Shaping a nanobody against a sigma-70 region 4 domain protein

The target is a small bacterial protein containing an RNA polymerase sigma-70 region 4 domain. The site considered here spans its N-terminal helix and a later helix, and mixes charged, polar and nonpolar side chains. Every structure and outcome described below is computed rather than measured.

Target sequence: MDEKQFQLLMEELTKIRNLLILNASKVGATSPEISKTINVSDSRVRQILTATGGKKKKALPNNQEPGN

Starting nanobody: EVQLVESGGGLVQPGGSLRLSCAASGFIISLETIAWFRQAPGKEREGVSGIDNQIGITYYADSVKGRFTISSDNAKNTVYLQMNSLRPEDTAVYYCARAHSEDDVDPLSDDMGYWGKGTLVTVSS

Co-folded model of the target and the binder:
Amino acid sequence: MDEKQFQLLMEELTKIRNLLILNASKVGATSPEISKTINVSDSRVRQILTATGGKKKKALPNNQEPGN
Amino acid sequence: EVQLVESGGGLVQPGGSLRLSCAASGFIISLETIAWFRQAPGKEREGVSGIDNQIGITYYADSVKGRFTISSDNAKNTVYLQMNSLRPEDTAVYYCARAHSEDDVDPLSDDMGYWGKGTLVTVSS
Repeated sequence: MDEKQFQLLMEELTKIRNLLILNASKVGATSPEISKTINVSDSRVRQILTATGGKKKKALPNNQEPGN
Repeated sequence: EVQLVESGGGLVQPGGSLRLSCAASGFIISLETIAWFRQAPGKEREGVSGIDNQIGITYYADSVKGRFTISSDNAKNTVYLQMNSLRPEDTAVYYCARAHSEDDVDPLSDDMGYWGKGTLVTVSS
């Protein structure tokens, strides 16, 4: 597998994972439950859900742009 | 081997513009958080802007909001920092960095896993 093929595969696998996170949330799994299952931090799971629209009708600010 | 190579630095007058490039090799930027930092002479390195490419979120230090824009081109595996309305206090060596993992808490913290060598930006008359 060359470097470009590997890059494309990893991109698609990540999309699939994030879709599964979204689906799990919509059927009632909590952020901590998802976090434990895929070994990704609870806060990261929440970020992914917010960005992919798992809770998009909850908040009005656009994409997150934290002032530091 | 993970590499980040900055380019586009130079001398510019106050109010001018520059675009910095960060060319990545050894990894794909579309899955990573990439950030720009800067260090002026005699000062600590500070976070400027970051992009979480996986979920499309951008970050800016308050001192650069509205003047700087971070973006990425996944086809070129390159991150850009468009710097407009430059001021003398923007003079610094600018570094591109990649987060250790997607679980990093603050992309503008200097707790990064991989760093470029930097490109000098001088804003002077």

Residues are numbered sequentially along each chain, not by an antibody scheme. At the start, the binder's CDR1 lies along the N-terminal helix: Ile28 rests on target Gln7, Ser30 hydrogen-bonds to Glu11, and Leu31 covers Met10, Glu11 and Thr14. In CDR2, Asp52 forms a salt bridge with target Arg44, Gln54 meets Thr14, Arg17 and Asn18, and Ile55 lies against Gln47 and Ala51. In CDR3, Glu102 engages target Arg17 and Arg44, while Asp103 hydrogen-bonds to Ser41. All swaps are in the binder, and each design is built on and compared with the incumbent, the best design so far.

The first design combines Asp52Tyr, Gly56Tyr and Leu108Asn, and is predicted to weaken binding greatly. No reliable pose emerges. Tyrosine cannot reproduce the salt bridge from Asp52 to target Arg44, a plausible cause, although the other swaps could disturb their loops despite replacing residues without steady target contacts.

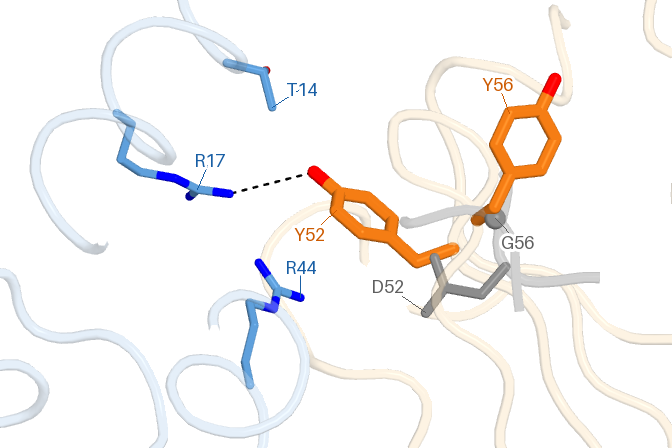
Asp52Tyr and Gly56Tyr near target Thr14, Arg17 and Arg44, with old side chains gray, new ones orange and target residues blue. Dashes in these pictures mark polar contacts in a single prediction; the text goes by what most predictions agree on, which may be fewer bonds.

Gly26Arg, Asp103Glu and Leu108Phe together give a predicted loss. Only Asp103 had a steady contact, hydrogen-bonding to target Ser41 and its backbone. Glutamate keeps the charge but adds a carbon, which may misplace the carboxylate; the pose is too uncertain to tell.

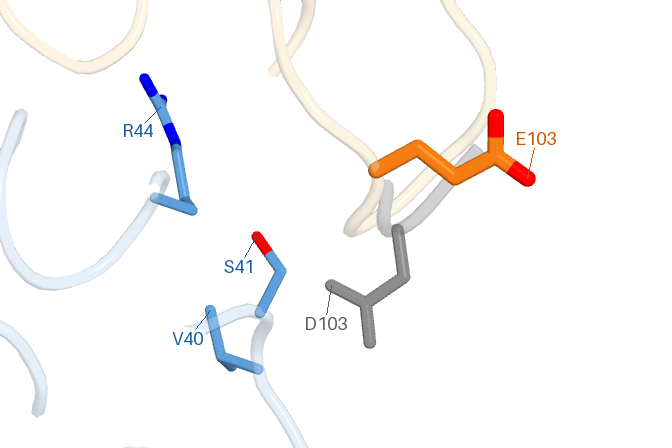
Asp103Glu beside target Val40, Ser41 and Arg44.

With Gly26Glu, Ser30Tyr, Gly56Asn and Asp106Asn, the modelled interaction gets much weaker. The small Ser30 had hydrogen-bonded to target Glu11, and a tyrosine ring may not fit so near the helix. Replacing the glycines could also restrict the loops, and no dependable structure separates these possibilities.

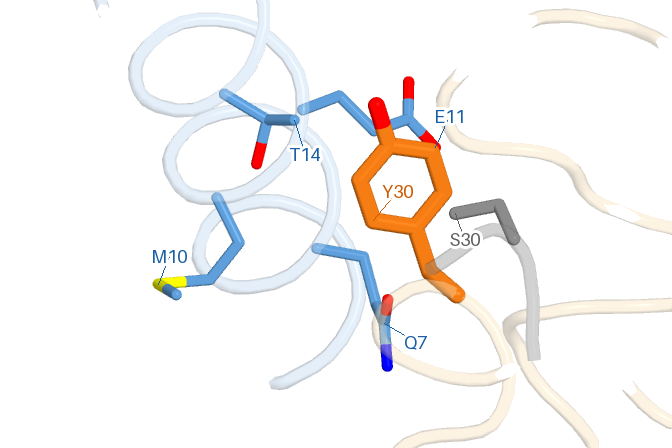
Ser30Tyr with target Gln7, Met10, Glu11 and Thr14.

The combination of Ile28Phe, Ile29Val and Asn53Gly is computed to be favorable. Where Ile28 reached only target Gln7, Phe28 also covers Glu3 and Phe6, as might suit a broad ring lying on a helix. Positions 29 and 53 have no steady target contact before or after. The pose shifts: framework Asn74 gains a backbone hydrogen bond with target Gln7, Val105 settles against Ser43 and Gln47, and Gln54 loses its bond to Asn18. The ring is an attractive explanation but is not tested alone. All three swaps enter the new incumbent.

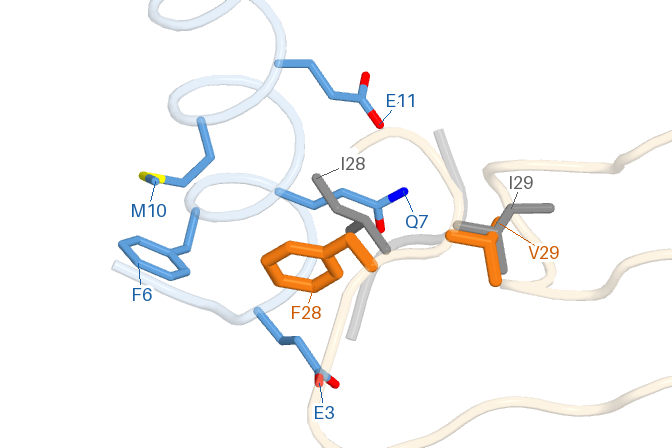
Ile28Phe and Ile29Val with target Glu3, Phe6, Gln7, Met10 and Glu11.

Pairing Ile55Asn with Tyr59Phe brings a large predicted loss. In the incumbent, Ile55 rests on target Ala51 and Tyr59 hydrogen-bonds to Gln47. Asparagine is a polar partner for alanine's methyl group, and phenylalanine lacks the hydroxyl, so either might explain why the complex no longer takes a clear shape.

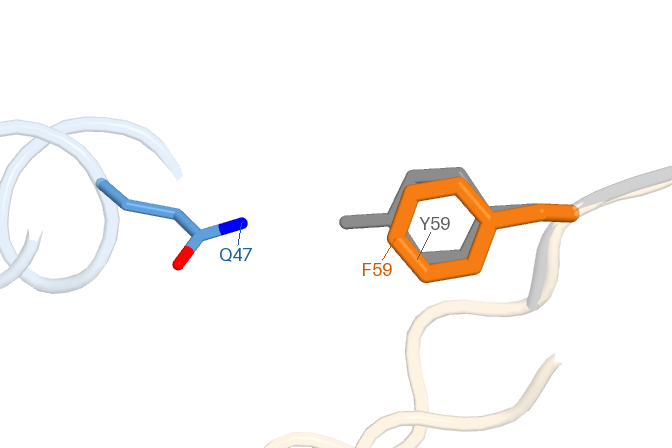
Tyr59Phe near target Gln47, laid onto the incumbent's pose.

Glu102Lys with Asp103Gln is computed to be strongly unfavorable. Glu102 had formed salt bridges with target Arg17 and Arg44, and lysine would bring like charges together, while glutamine lengthens and neutralizes the partner of Ser41. Repulsion is a reasonable inference, though there is no trustworthy pose to inspect.

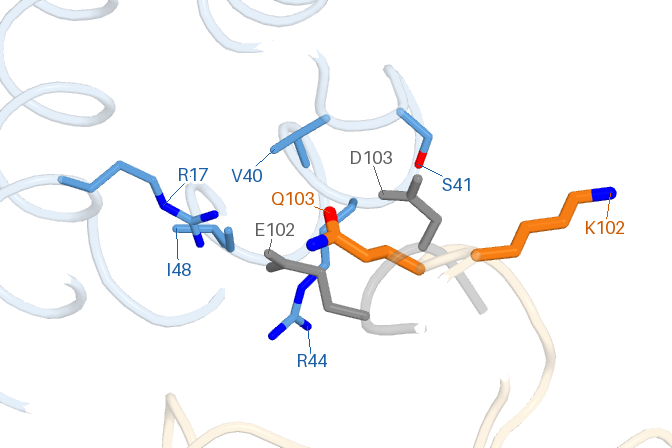
Glu102Lys and Asp103Gln laid onto the incumbent's pose, near target Arg17, Ser41 and Arg44.

The next design, Phe28Tyr plus Leu31Gly, is predicted to weaken binding sharply, leaving its placement unresolved. Glycine removes the side chain that covered target Met10, Glu11 and Thr14, and tyrosine adds a polar group to the ring beside Phe6. Both could compromise the grip on the N-terminal helix.

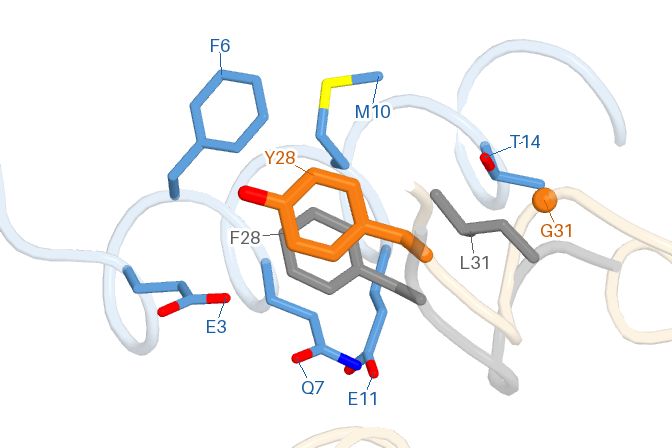
Phe28Tyr and Leu31Gly along target Glu3, Phe6, Gln7, Met10, Glu11 and Thr14.

The modelled interaction becomes far weaker with Ser30Asp, Tyr59Arg and Asp103Gly. No convincing arrangement is found, and each swap alters a hydrogen-bonding residue. Aspartate would face the like-charged target Glu11, arginine replaces the partner of Gln47, and glycine leaves no side chain for Ser41.

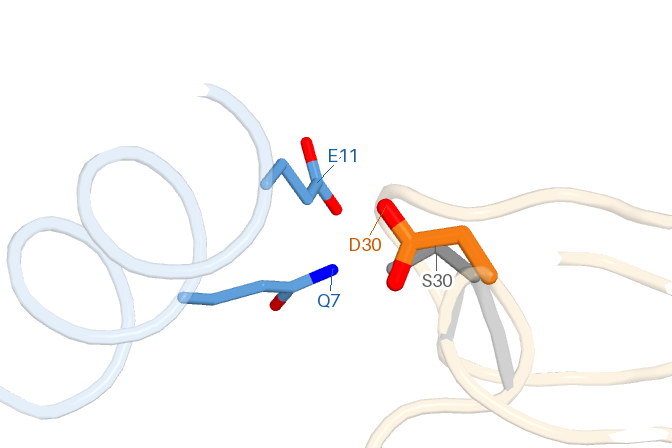
Ser30Asp laid onto the incumbent's pose, beside target Gln7 and Glu11.

Gly56Ser, Ile57Ala, His100Arg and Asp110Leu leave predicted binding about the same. Alanine gives up the contact of Ile57 with target Ala51, and the other swapped positions remain without steady partners. Elsewhere, Leu31 loses target Thr14 and Asp103 loses a hydrogen bond to Ser41. These contacts may be dispensable or offset by something unseen. The incumbent stays.

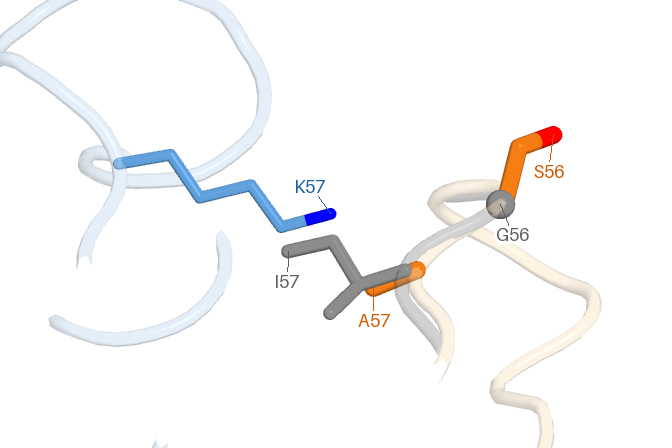
Ile57Ala and Gly56Ser with target Lys57, the old binder laid onto the new pose.

A large predicted loss follows Leu31Phe and Asp103Lys. Phenylalanine is nonpolar like leucine but may be too bulky against target Met10, Glu11 and Thr14. Lysine puts a long, positive side chain where a short acid bonded to Ser41. Without a settled pose, neither can be singled out.

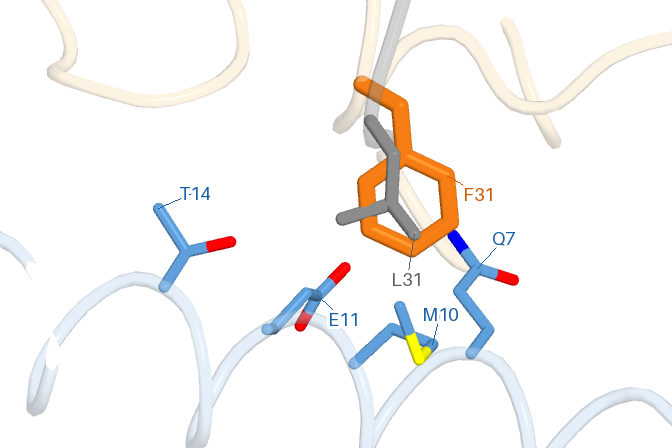
Leu31Phe with target Gln7, Met10, Glu11 and Thr14.

Gln54Asp and Ile57Phe are computed to be highly unfavorable as a pair, and yield no credible complex. Gln54 had rested on target Thr14 and hydrogen-bonded to Arg17 and Arg44. An acid might seem ideal there, but aspartate is shorter and may not reach. Alternatively, phenylalanine may crowd the spot where Ile57 met target Ala51.

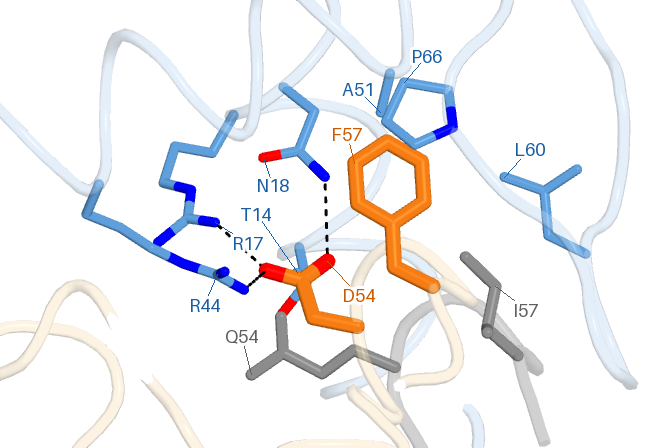
Gln54Asp and Ile57Phe amid target Thr14, Arg17, Asn18, Arg44, Ala51, Leu60 and Pro66.

Ile34Val with Met112Lys is predicted to strengthen binding. Neither position steadily touches the target before or after, so the contacts do not explain the gain; an effect on loop shape is only conjecture. Both swaps are carried forward in the new incumbent.

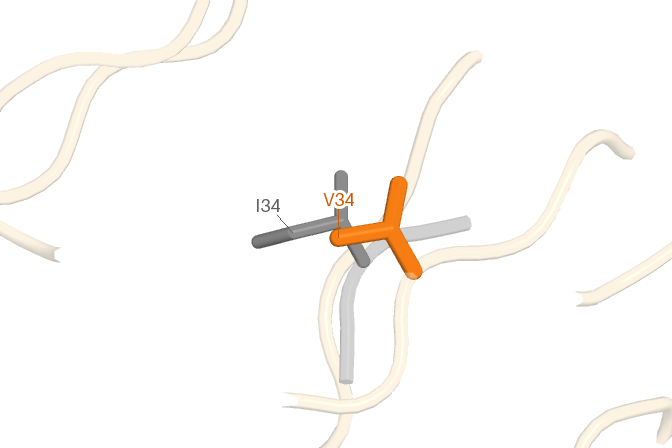
Ile34Val, with no target residue close enough to be drawn.

Introducing Ser30Ile and Asp103Thr makes the modelled interaction much weaker. Isoleucine cannot supply the side-chain hydrogen bond of serine to target Glu11, and threonine offers Ser41 a hydroxyl in place of a carboxylate. Lost polar pairing is a likely reading, though the binder's position is uncertain.

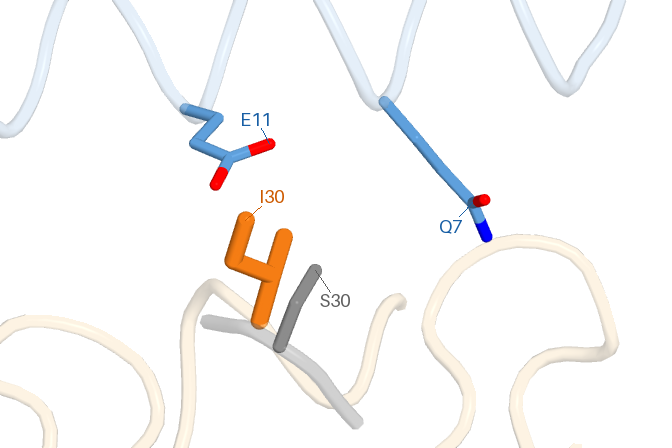
Ser30Ile beside target Gln7 and Glu11.

For Phe28Asn, Gln54Asn and Gly56Ile, the result is a large predicted loss, with no well-defined pose. Asparagine at 28 removes the ring spanning target Glu3, Phe6 and Gln7. At 54 it retains the amide but shortens the reach toward Arg17 and Arg44. The bulk added at 56 may also matter.

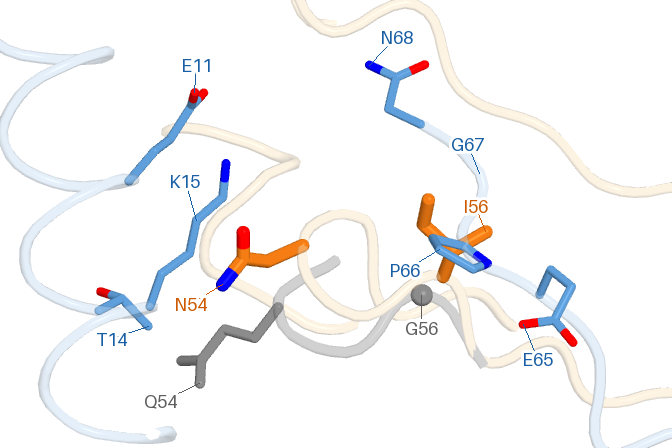
Gln54Asn and Gly56Ile laid onto the incumbent's pose, near target Glu11, Thr14, Lys15 and Glu65 to Asn68.

A design carrying Phe28Tyr, Gln54Ile, Asp103Asn and Val105Leu is computed to be very unfavorable. Isoleucine cannot make the side-chain bonds of Gln54 to the target arginines, and leucine enlarges a residue already fitted against Ser43, Arg44 and Gln47. With the partners of target Phe6 and Ser41 also altered and no reliable structure, the cause remains open.

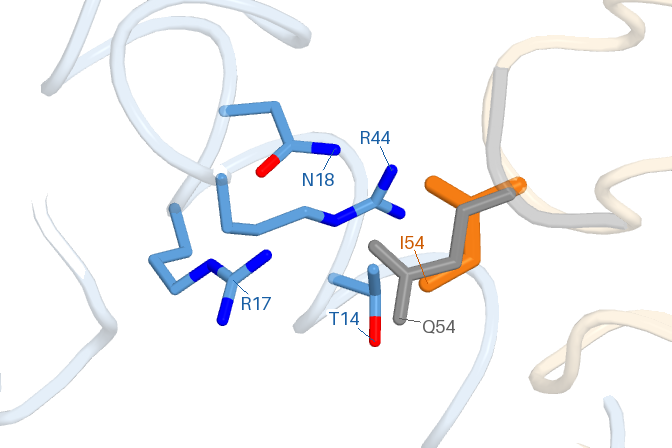
Gln54Ile laid onto the incumbent's pose, with target Thr14, Arg17, Asn18 and Arg44.

Gly56Ser, Ile57Val, His100Arg and Pro107Val produce a predicted gain. The pose shifts, but the swapped residues make only light contacts: Ser56 brushes target Gly67 and Asn68, Val57 grazes Ala51 and Pro66, and Val107 just reaches Gln47. Arg100 has no steady partner. Gly56Ser and His100Arg also appeared in the earlier neutral design, so the valines may matter, perhaps by reseating the loops, but the other swaps and the incumbent differed then. All four join the incumbent.

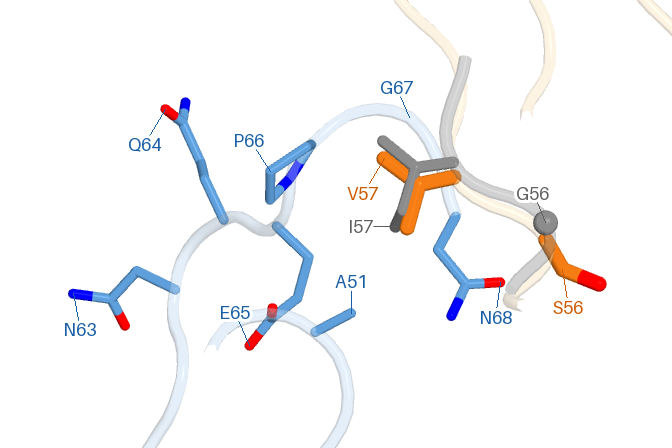
Ile57Val and Gly56Ser near target Ala51 and Asn63 to Asn68.

Phe28Tyr with Asp103Asn is predicted to weaken binding substantially. Tyr28 still covers target Glu3, Phe6 and Gln7, and binder Leu108 gains a contact with Asn63. Asn103 stays against Ser41 and keeps the bond to its backbone, but loses the other hydrogen bond to that residue. The neutral design also lost a bond to Ser41, so the missing charge or the added ring hydroxyl may matter more than that bond.

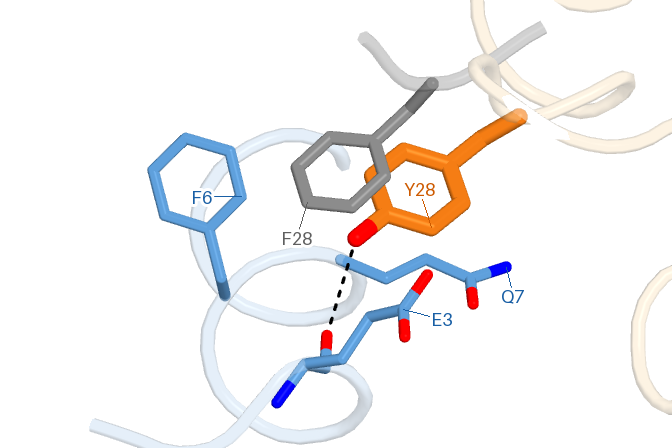
Phe28Tyr against target Glu3, Phe6 and Gln7.

With Phe28Leu, Asp52Glu, Tyr59Phe and Asp103Glu, the modelled interaction gets far weaker. Each swap looks conservative, yet no clear pose remains. Leucine offers target Phe6 no ring, phenylalanine offers Gln47 no hydroxyl, and the longer acids may overshoot Arg44 and Ser41. Preserving chemical class is apparently not enough.

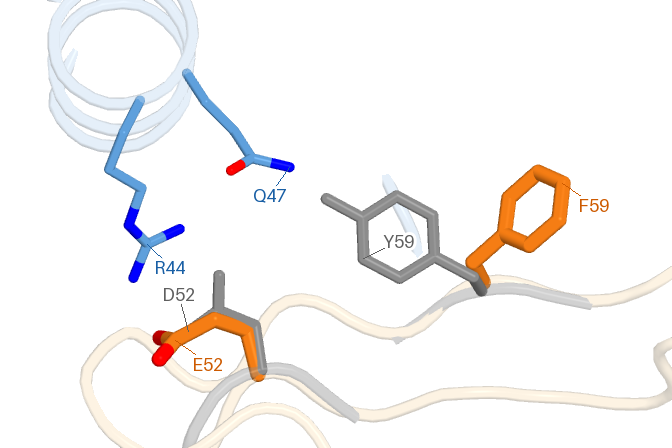
Tyr59Phe and Asp52Glu laid onto the incumbent's pose, with target Arg44 and Gln47.

The best design overall therefore carries Ile28Phe, Ile29Val, Ile34Val, Asn53Gly, Gly56Ser, Ile57Val, His100Arg, Pro107Val and Met112Lys. It is predicted to bind much more strongly than the start, with moderate confidence in the interface.

Final nanobody: EVQLVESGGGLVQPGGSLRLSCAASGFFVSLETVAWFRQAPGKEREGVSGIDGQISVTYYADSVKGRFTISSDNAKNTVYLQMNSLRPEDTAVYYCARARSEDDVDVLSDDKGYWGKGTLVTVSS

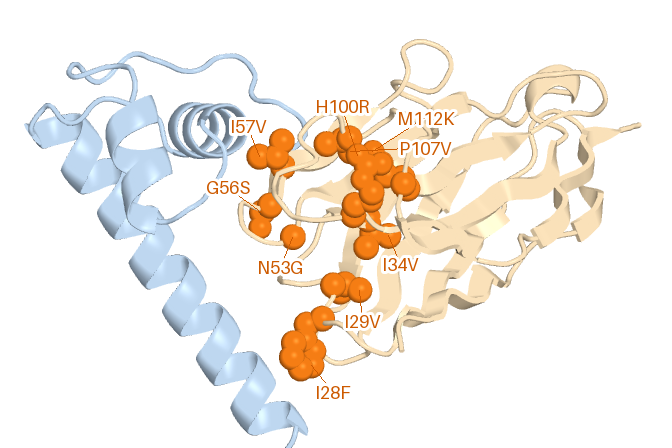
The whole final complex, with the target pale blue, the binder pale orange and side chains that differ from the start as orange spheres.

Because swaps always come in groups, what this target wants is inferred from patterns. Along its N-terminal helix, the predictions favor phenylalanine at binder position 28 over Glu3, Phe6 and Gln7, a small hydrogen-bond donor at 30 for Glu11, and leucine at 31 against Met10. Around target Arg17 and Arg44, they favor the acids Asp52 and Glu102 and the long, neutral amide of Gln54. Target Ser41 is best served by aspartate at 103: every design replacing it shows a predicted loss.

On the later helix, the predictions favor nonpolar Ile55 against target Ala51, compact Val105 against Ser43, Arg44 and Gln47, and the hydroxyl of Tyr59 for Gln47. At the edges, binder Thr58 bonds to the backbone of target Gly67, and framework Asn74 and Ala75 make backbone hydrogen bonds with Gln7 and Lys4, though these positions are never varied.

The predictions argue against positive charge facing the target arginines, acid or bulk facing Glu11, tyrosine or a smaller residue in place of Phe28, and changes in the length of the established polar side chains. They favor keeping that polar core intact and exploring the surrounding positions, mostly with modest side chains.